Side-chain changes in an antibody Fv against a DUF2200 domain-containing protein

The starting design is an antibody Fv modeled against a DUF2200 domain-containing protein. All complexes here are predicted, and every outcome is computed from their interfaces, with nothing measured.

Target sequence: MHRIFTTSFASVYPHYVTKVEGKGRTKAELHEVIEWLTGFDEAALAAHLDAGTTFADFFAAATINPNAALITGSVCGVKVQEVEDPLMRQIRYLDKLVDELAKGRPMAKILRHP

Starting design: VH: QVQLQESGPGLVKPSETLSLTCTVSGFSGSPASDHWVRQAPGKGLEWLGVITYVRSTYYNTPFTSRLTISVDTSKNQFSLKLSSVTAADTAVYYCARNGLGGKIHWGQGTLVTVSS VL: EIVLTQSPDFQSVTPKEKVTITCRASQSVSNMLHWYQQKPDQSPKLLIKHASTLESGIPSRFSGSGSGTDFTLTINSLEAEDAATYYCQQNSEIPWTFGQGTKLEIK

Modelled complex:
């Protein structure tokens, strides 16, 4: 079992905020990305942050956007589309989208659609 | 308002199974994780384990072979079973619910004594 | 697992004084550090969540600070009712862990 699975999402979330804000993007844009991927609304996301929900439970509670399958490319030296473990792949989807946000990609390109 | 109450035998014989139930009233249907914590007499708080709202269970390392946490949603209850008990398992046992929004509700605690 | 070490273990204090309790984590817990109060024969009561957020209904004389590994609970003007044992607790990762506790008594 990968250690990230039993780590709280809230303990990593500040690192996502720092990464995107350090590149001139906003917390609101970060939330839009998370909500698109997970199907959570703002209240549900806030509740998971407050409760210290683990990554495993966070993604288990999510309704993953079906267009997440269109997310391809590398993050942290790993091709996201090649990750076989479903939970690890969902975590890598989020990592990839946050990386794209930090790299200045337009939101319309980040939020995949056919 | 959410309230939790522990129930079960106050006395358990060594080598037997300690079994407790926590009844939750005022449940709103919000996602929550359900925990067991104990406190030996004069000692600090010790986290035992959790069953999450998606039914994943996680146990503290010393208890992985002896502890089972389960839930019965039809009765708004969750339960603890601790097998092969010894006098070292004598403690006040608390159930707790960690609701979304970071609100934790604690039961009143129940003393379980392990003695012949 | 993450070890939480509180200081001091025990403190005898005079009413209206400022009290500071520290909690050091063996590795970063970000802001996922919470403070509980426990009075004799009672269940633990949440005071501060996420290092510094005061729980609803808790008096404003309680405050928390810190992030990462070093955390502080402060009682700005101690009242007699604050005599209790105080615990820090982390939920940054499973297993949850508690500090060993700090007992405050009134002189």
């Amino acid at each position: 079992m990968h250690r990230i699975f039993t780590t709280s999402f809230a303990s990593v979330y500040p690192h996502y905020v720092t990464k995107v804000e350090g590149k001139g993007r906003t917390k609101a844009e970060l939330h839009e990305v998370i909500e698109w991927l997970t199907g959570f609304d703002e209240a549900a996301l806030a509740a998971h942050l407050d409760a210290g929900t683990t990554f495993a439970d966070f993604f288990a509670a999510a309704t993953i956007n079906p267009n997440a399958a269109l997310i391809t490319g590398s993050v942290c030296g790993v091709k996201v589309q090649e990750v076989e473990d479903p939970l690890m792949r969902q975590i890598r989807y989020l990592d990839k989208l946050v990386d794209e946000l930090a790299k200045g990609r337009p939101m319309a390109k980040i939020l995949r659609h056919p | 308002q959410v309230q939790l109450q522990e129930s079960g035998p106050g006395l358990v014989k060594p080598s037997e199974t300690l079994s407790l139930t926590c009844t939750v009233s005022g449940f709103s249907g919000s996602p929550a994780s359900d925990h067991w914590v104990r406190q030996a007499p004069g000692k600090g708080l010790e986290w035992l384990g959790v069953i999450t709202y998606v039914r994943s269970t996680y146990y503290n390392t010393p208890f992985t072979s002896r502890l089972t946490i389960s839930v019965d949603t039809s009765k708004n209850q969750f339960s603890l079973k601790l097998s092969s008990v010894t006098a070292a398992d004598t403690a006040v046992y608390y159930c707790a619910r960690n609701g979304l929004g970071g609100k934790i509700h604690w039961g009143q605690g129940t003393l379980v004594t392990v003695s012949s | 697992e993450i070890v939480l070490t509180q200081s001091p273990d025990f403190q005898s204090v005079t009413p209206k004084e400022k009290v500071t309790i520290t909690c050091r984590a063996s590795q970063s817990v970000s802001n996922m550090l919470h403070w509980y109060q426990q009075k004799p024969d009672q269940s633990p009561k949440l005071l501060i969540k996420h290092a510094s957020t005061l729980e609803s209904g808790i008096p404003s004389r309680f405050s928390g600070s810190g992030s990462g590994t070093d955390f502080t609970l402060t009682i700005n003007s101690l009242e007699a009712e604050d005599a209790a044992t105080y615990y820090c607790q982390q939920n940054s990762e499973i297993p949850w862990t508690f500090g060993q506790g700090t007992k405050l008594e009134i002189k």

Residues are numbered sequentially along each chain, and binder residues are marked VH or VL.

The Fv sits across two stretches of the target. On the first, VL Gln27 and Glu93 meet target Arg3, the backbone of CDR-L3 hydrogen-bonds to target Thr6 and Ser8, and VL Ser30 and Met32 lie against target Ser11. On the second, CDR-H2 reaches target His48, Asp57, Ala60 and Ala61, CDR-H3 meets target Ala47, His48 and Ala51, and VL His50 rests on target Asp50. Each trial alters the best design so far, called the baseline, and is compared with it.

1. VL I94M changes a CDR-L3 isoleucine that rests on target Thr54 and shares a backbone hydrogen bond with target Thr6. When modeled, the change appears to enhance binding, and it enters the baseline. Methionine keeps those contacts and also packs against Thr6, although VH Leu100 loses touch with target Ala47. A longer, flexible side chain probably fits the neighboring threonines better than a branched one.

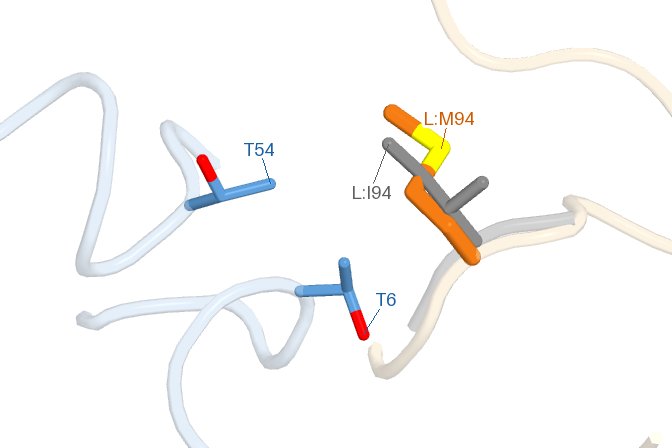
VL I94M beside target Thr6 and Thr54, with the old side chain gray, the new one orange and the target residues blue. In every panel, a dashed line is a polar contact in that particular model; the description keeps to bonds found in a majority of the models.

2. VL M94A trims that methionine, which lies against target Thr6 and Thr54, to a methyl group. The computed result is a large loss in binding relative to the baseline, so methionine stays. The variant cannot be placed on the target with confidence. Alanine has the same backbone groups to offer, which suggests that this position also depends on side-chain packing.

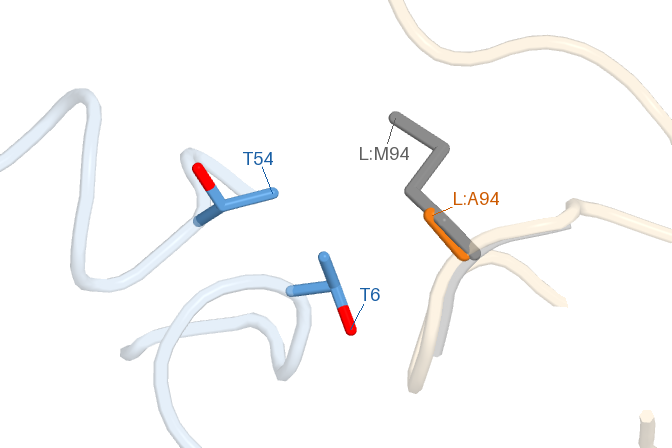
VL M94A with target Thr6 and Thr54.

3. VL S30N puts an amide in place of a CDR-L1 serine that leans on target Ser11. Bearing this substitution, the Fv is predicted to bind much less strongly, and the change is dropped. The asparagine hydrogen-bonds to the backbone of Ser11, and the contacts do not account for so large a loss.

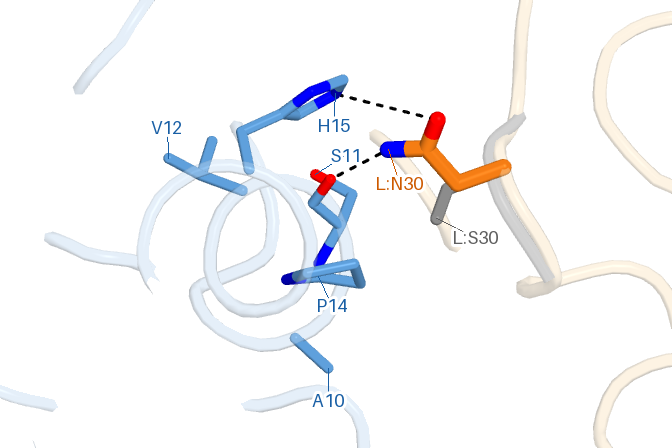
VL S30N with target Ala10, Ser11, Val12, Pro14 and His15.

4. VH S56G removes the side chain of a CDR-H2 serine that hydrogen-bonds to target Asp57. Next to the baseline, the variant is expected to bind far worse, so serine is retained. No reliable pose emerges. Glycine has no hydroxyl for the carboxylate and may also loosen the loop, and either effect could contribute.

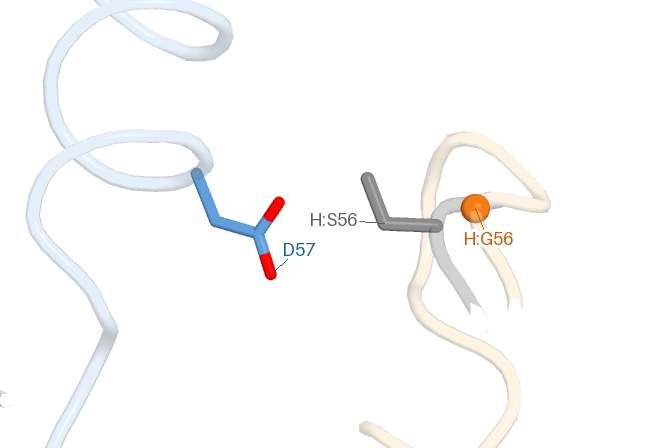
VH S56G laid onto the earlier design's pose, beside target Asp57.

5. VH G102L and VL S92I enlarge two small residues. The CDR-H3 glycine only grazes target Asp50 and Ala51, while the CDR-L3 serine hydrogen-bonds to target Ser8 through its backbone. Modeled together, the changes appear to impair binding severely, and neither is kept. The complex is too uncertain for its contacts to be read. Crowding is plausible at either site, but this trial cannot say which.

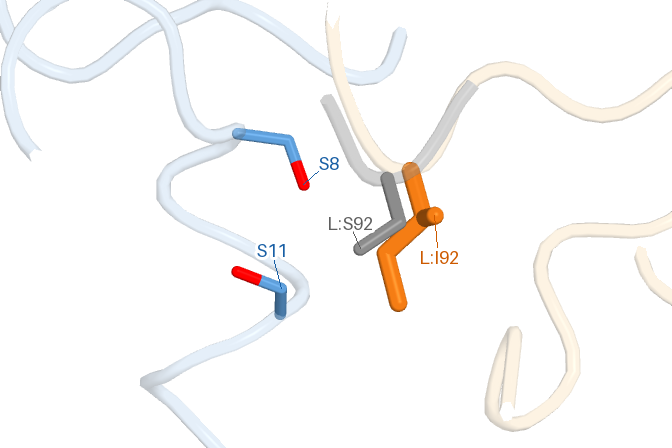
VL S92I with target Ser8 and Ser11.

6. VH G101L replaces a CDR-H3 glycine that hardly reaches target Ala47 and Asp50, and VL E93Q neutralizes a CDR-L3 glutamate that forms a salt bridge with target Arg3. The predicted result is a gain in binding over the baseline, and both changes are carried forward. VH Leu101 packs against Ala47. VL Gln93 lies along target Arg3 and Thr7 and hydrogen-bonds to target Thr6 and Thr7, including the Thr6 backbone. Elsewhere, VH Leu100 regains Ala47, VH Tyr58 settles against target Asp57, and VL Lys49 forms a salt bridge with Asp50. An amide both donates and accepts hydrogen bonds, which may suit the threonines, while leucine may fill spare room. Neither change can be credited alone.

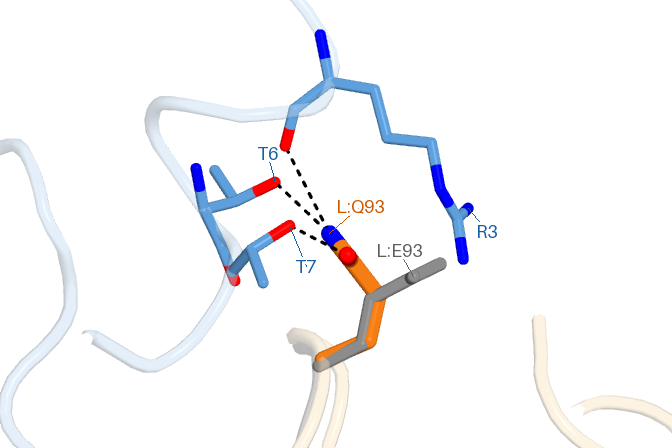
VL E93Q with target Arg3, Thr6 and Thr7.

7. VL S92N alters the serine whose backbone bonds to target Ser8, and which in this baseline also hydrogen-bonds to target Ser11. With asparagine here, the Fv is computed to bind much more weakly, so serine stays. The bonds to Ser8 and Ser11 persist, but neighboring VL Gln93 no longer packs against target Arg3. The larger side chain may shift the loop, though the visible difference is small for such a loss.

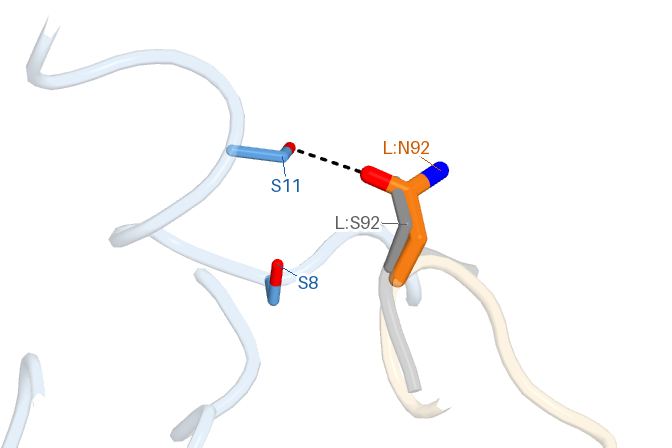
VL S92N with target Ser8 and Ser11.

8. VL S92P puts proline at the same position, in place of the serine bonded to target Ser8 and Ser11. Compared with the baseline, this variant is predicted to bind far worse and is set aside. It has no dependable placement on the target. Proline restricts the backbone and lacks both an amide hydrogen and a hydroxyl, so it probably disturbs a segment that relies on close hydrogen bonding.

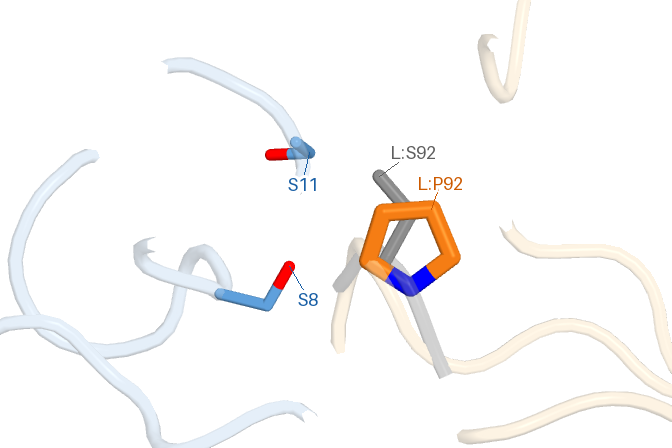
VL S92P with target Ser8 and Ser11.

9. VH Y58Q replaces a CDR-H2 tyrosine that lies across target Thr6, Thr54 and Asp57 and hydrogen-bonds to Thr54 and Asp57. In the model, the change appears to weaken binding greatly, and tyrosine remains. How the variant would sit is unresolved. Glutamine can form hydrogen bonds, but it probably cannot replace a broad, rigid ring that spans both stretches of the target.

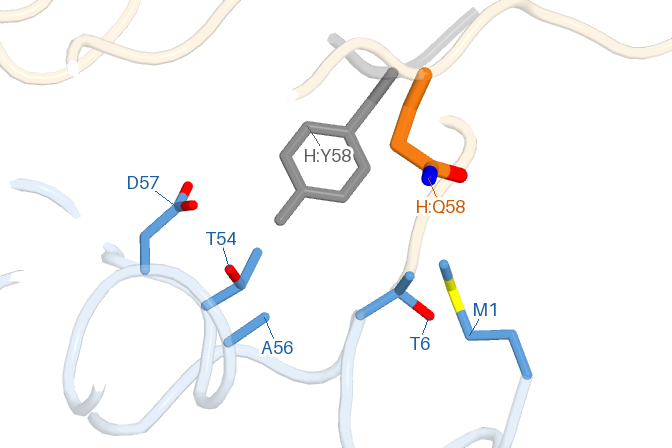
VH Y58Q with target Met1, Thr6, Thr54, Ala56 and Asp57.

10. VH N98R lengthens a CDR-H3 residue that by now only brushes target Ala51. The computed outcome is a gain in binding, and arginine joins the baseline. It forms a salt bridge with target Asp50, hydrogen-bonds to that residue's backbone and packs against Ala51. Its reach and positive charge likely let it engage an acidic site that asparagine leaves unused.

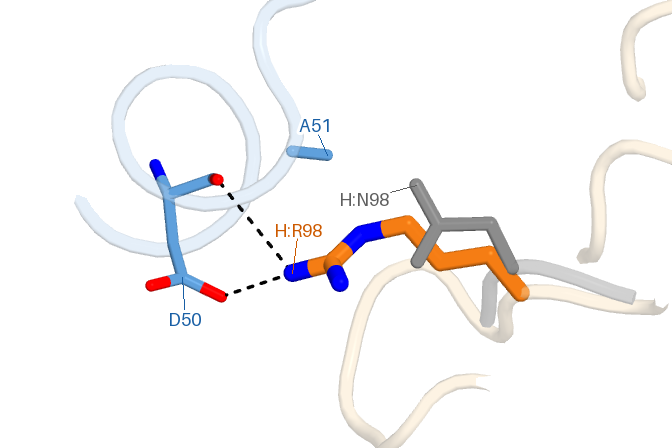
VH N98R with target Asp50 and Ala51.

11. VH T52Y enlarges a CDR-H2 threonine that touches and hydrogen-bonds to target Asp57, while VL S92Q lengthens the serine bonded to target Ser8 and Ser11. Carrying both substitutions, the Fv is expected to bind much less strongly, and both are dropped. VH Tyr52 contacts target Thr53 and Asp57 and bonds to the backbone of target Gly52, but gives up the Asp57 hydrogen bond. VL Gln92 keeps the Ser11 bond and only part of the bonding to Ser8. Contacts also vanish between VH Tyr58 and target Thr6, VH Leu100 and target His48, and VL Gln27 and target Arg3. Such scattered losses suggest that bulk at one or both sites displaces the Fv.

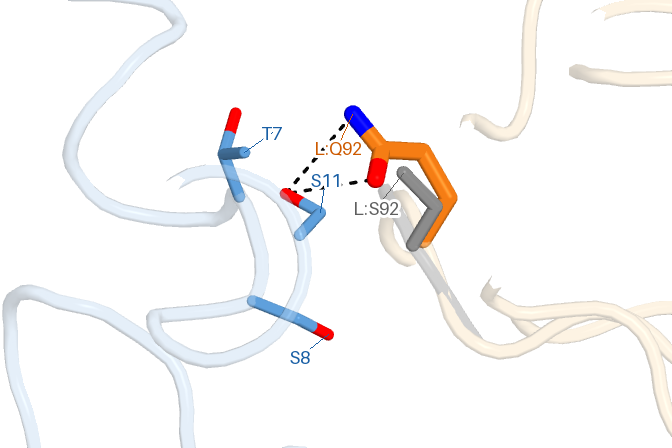
VL S92Q with target Thr7, Ser8 and Ser11.

12. VH Y58F removes the hydroxyl from the tyrosine bonded to target Thr54 and Asp57, and VH R98L removes the charge paired with target Asp50. Next to the baseline, the variant is modeled as binding far worse, so it is not kept. VH Phe58 retains only the packing against target Thr6, and VH Leu98 scarcely reaches target Ala51. VH Tyr53 also parts from target His48, while VH Val54 moves from target Ala61 to Ala60. The loss of polar contacts to the aspartates is a likely cause, though each change's share is unknown.

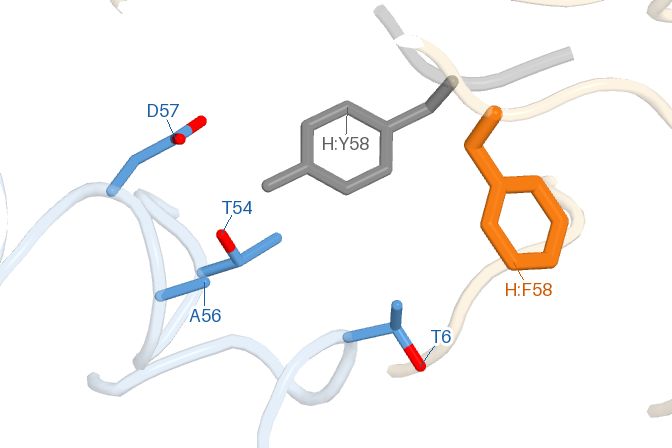
VH Y58F with target Thr6, Thr54, Ala56 and Asp57.

13. VH Y53L replaces a CDR-H2 tyrosine that hydrogen-bonds to target His48 and rests against it and target Ala61. Alongside it, VL M32R replaces a CDR-L1 methionine lying on target Ala10 and Ser11. The modeled pair appears to impair binding, and the baseline stands. VH Leu53 makes no lasting contact, whereas VL Arg32 preserves the methionine's packing and adds a hydrogen bond to the backbone of target Leu49. This hints that the missing tyrosine is the cost, but the changes are not tested separately.

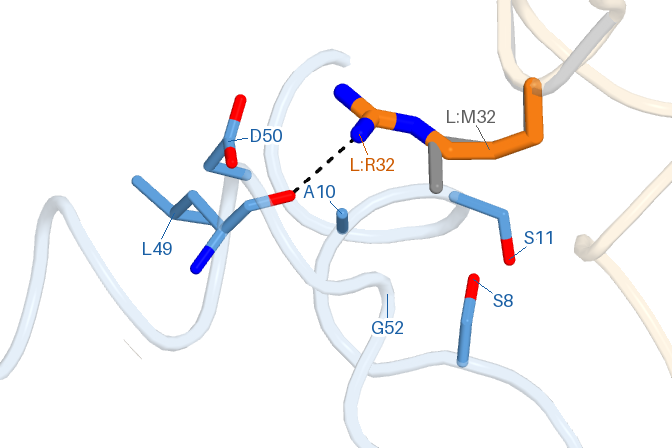
VL M32R with target Ser8, Ala10, Ser11, Leu49, Asp50 and Gly52.

14. VH Y53Q changes the same tyrosine beside target His48 and Ala61, and VL N91S shortens a CDR-L3 asparagine whose backbone bonds to target Ser8. The predicted result is a large loss in binding, and neither change is adopted. VH Gln53 finds no stable partner, VL Ser91 merely skims target Ser8 and Gly52, and VH Leu100 comes away from His48. Neither leucine nor glutamine seems able to reproduce the ring's contacts, although the VL change may also contribute here.

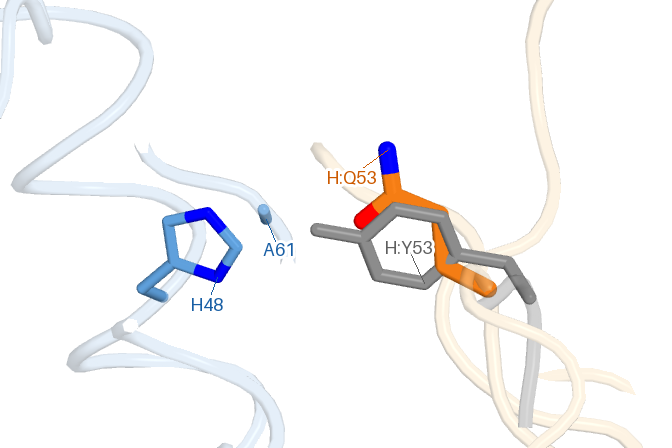
VH Y53Q with target His48 and Ala61.

15. VL H50F and VL N91L make two polar residues hydrophobic. The CDR-L2 histidine rests on target Asp50 and hydrogen-bonds to its backbone, and the asparagine's backbone bonds to target Ser8. With these substitutions, the Fv is computed to bind much less strongly, so both are discarded. The prediction yields no trustworthy arrangement of the complex. Phenylalanine cannot form histidine's side-chain hydrogen bonds, and leucine may unsettle CDR-L3, but both explanations are tentative.

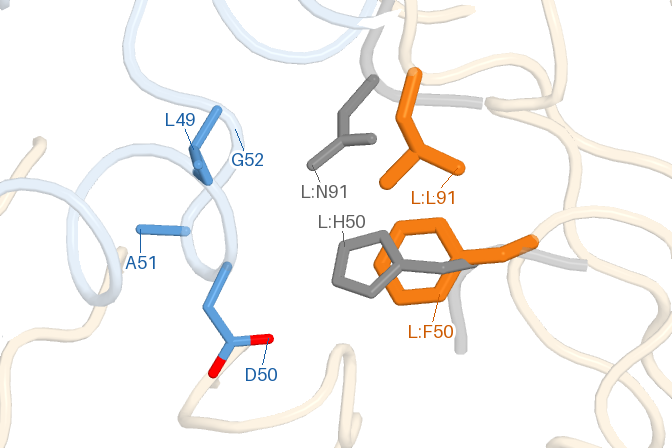
VL H50F and VL N91L with target Leu49, Asp50, Ala51 and Gly52.

16. VH T52V swaps a hydroxyl for a methyl group on the threonine that touches and hydrogen-bonds to target Asp57. Against the baseline, the variant is predicted to bind far worse, and threonine stays. Valine still packs against Asp57 but cannot bond to it. VH Tyr53 loses its hydrogen bond to target His48 and its contact with target Ala61, and VH Leu100 leaves His48. Because valine and threonine have nearly the same shape, the hydroxyl probably matters, perhaps by holding nearby residues in register.

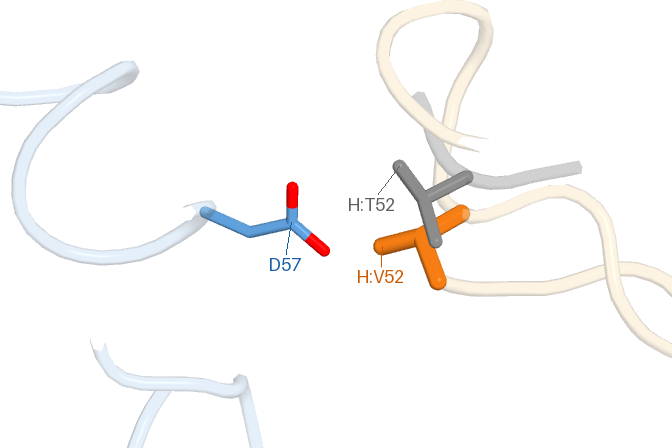
VH T52V with target Asp57.

17. VL K49R exchanges a framework lysine, salt-bridged to target Asp50, for another basic residue. As modeled, the change appears to leave binding about the same, and the baseline keeps lysine. Arginine makes the same salt bridge, suggesting that either positive side chain can serve here.

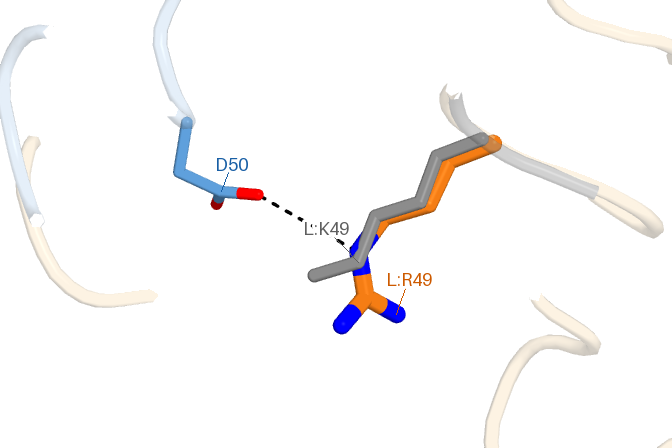
VL K49R with target Asp50.

18. VL M94Y puts a ring in place of the methionine packed against target Thr6 and Thr54. The computed result is a loss in binding relative to the baseline, so methionine is retained. Tyrosine keeps the backbone bond to Thr6 and the Thr54 contact but no longer packs against Thr6. VH Tyr58 loses its packing against Thr54, and the hydrogen bonds from VL Gln27 to target Arg3 and from VL Ser92 to target Ser11 disappear. The rigid ring probably fits this space less well than a flexible chain and nudges its neighbors.

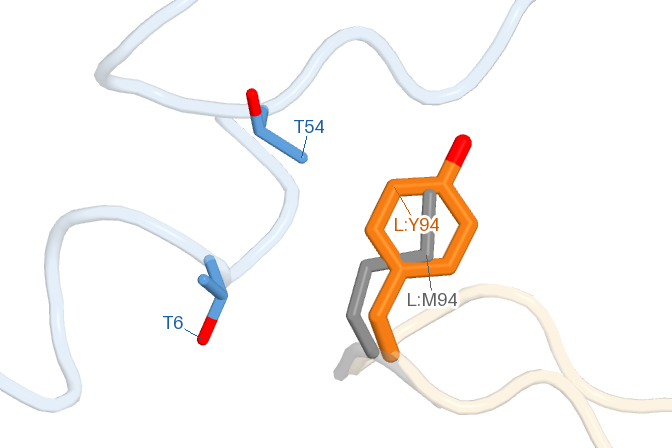
VL M94Y with target Thr6 and Thr54.

The best design overall is the baseline reached in trial 10, which carries VH N98R, VH G101L, VL E93Q and VL I94M. It is predicted to bind far better than the starting design, and its interface is modeled with confidence.

Final design: VH: QVQLQESGPGLVKPSETLSLTCTVSGFSGSPASDHWVRQAPGKGLEWLGVITYVRSTYYNTPFTSRLTISVDTSKNQFSLKLSSVTAADTAVYYCARRGLLGKIHWGQGTLVTVSS VL: EIVLTQSPDFQSVTPKEKVTITCRASQSVSNMLHWYQQKPDQSPKLLIKHASTLESGIPSRFSGSGSGTDFTLTINSLEAEDAATYYCQQNSQMPWTFGQGTKLEIK

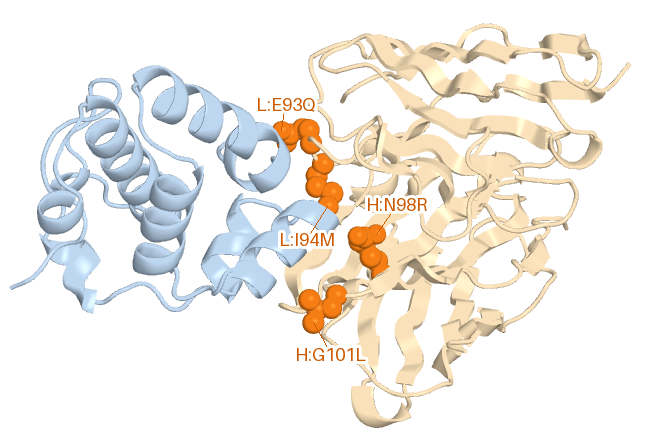
The whole final complex, with the target pale blue, the binder pale orange and the side chains that differ from the start as orange spheres.

The predictions favor a binder that gives the target's two aspartates polar partners. At target Asp50, that means positive charge: arginine at VH 98 and lysine or arginine at VL 49, with VL His50 bonding to the target backbone. At target Asp57, it means the hydroxyl-bearing VH Thr52, Ser56 and Tyr58. Nearby, VH Tyr53 and Leu100 cover target His48, although the case for keeping VH Tyr53, like that for VL His50 and Asn91, rests on paired changes.

Along target Arg3 to Ser11, the predictions favor a CDR-L3 that lies close enough for backbone hydrogen bonds, with a small serine at VL 92 and a flexible, hydrophobic methionine at VL 94. Glutamine at VL 93 is favored together with leucine at VH 101, though only the glutamine remains among the final design's clear contacts. The changes to avoid are larger residues or proline at VL 92, alanine or tyrosine at VL 94, asparagine at VL 30, and any that strip the hydrogen-bond donors from around target Asp57, even when the side chain's shape is preserved.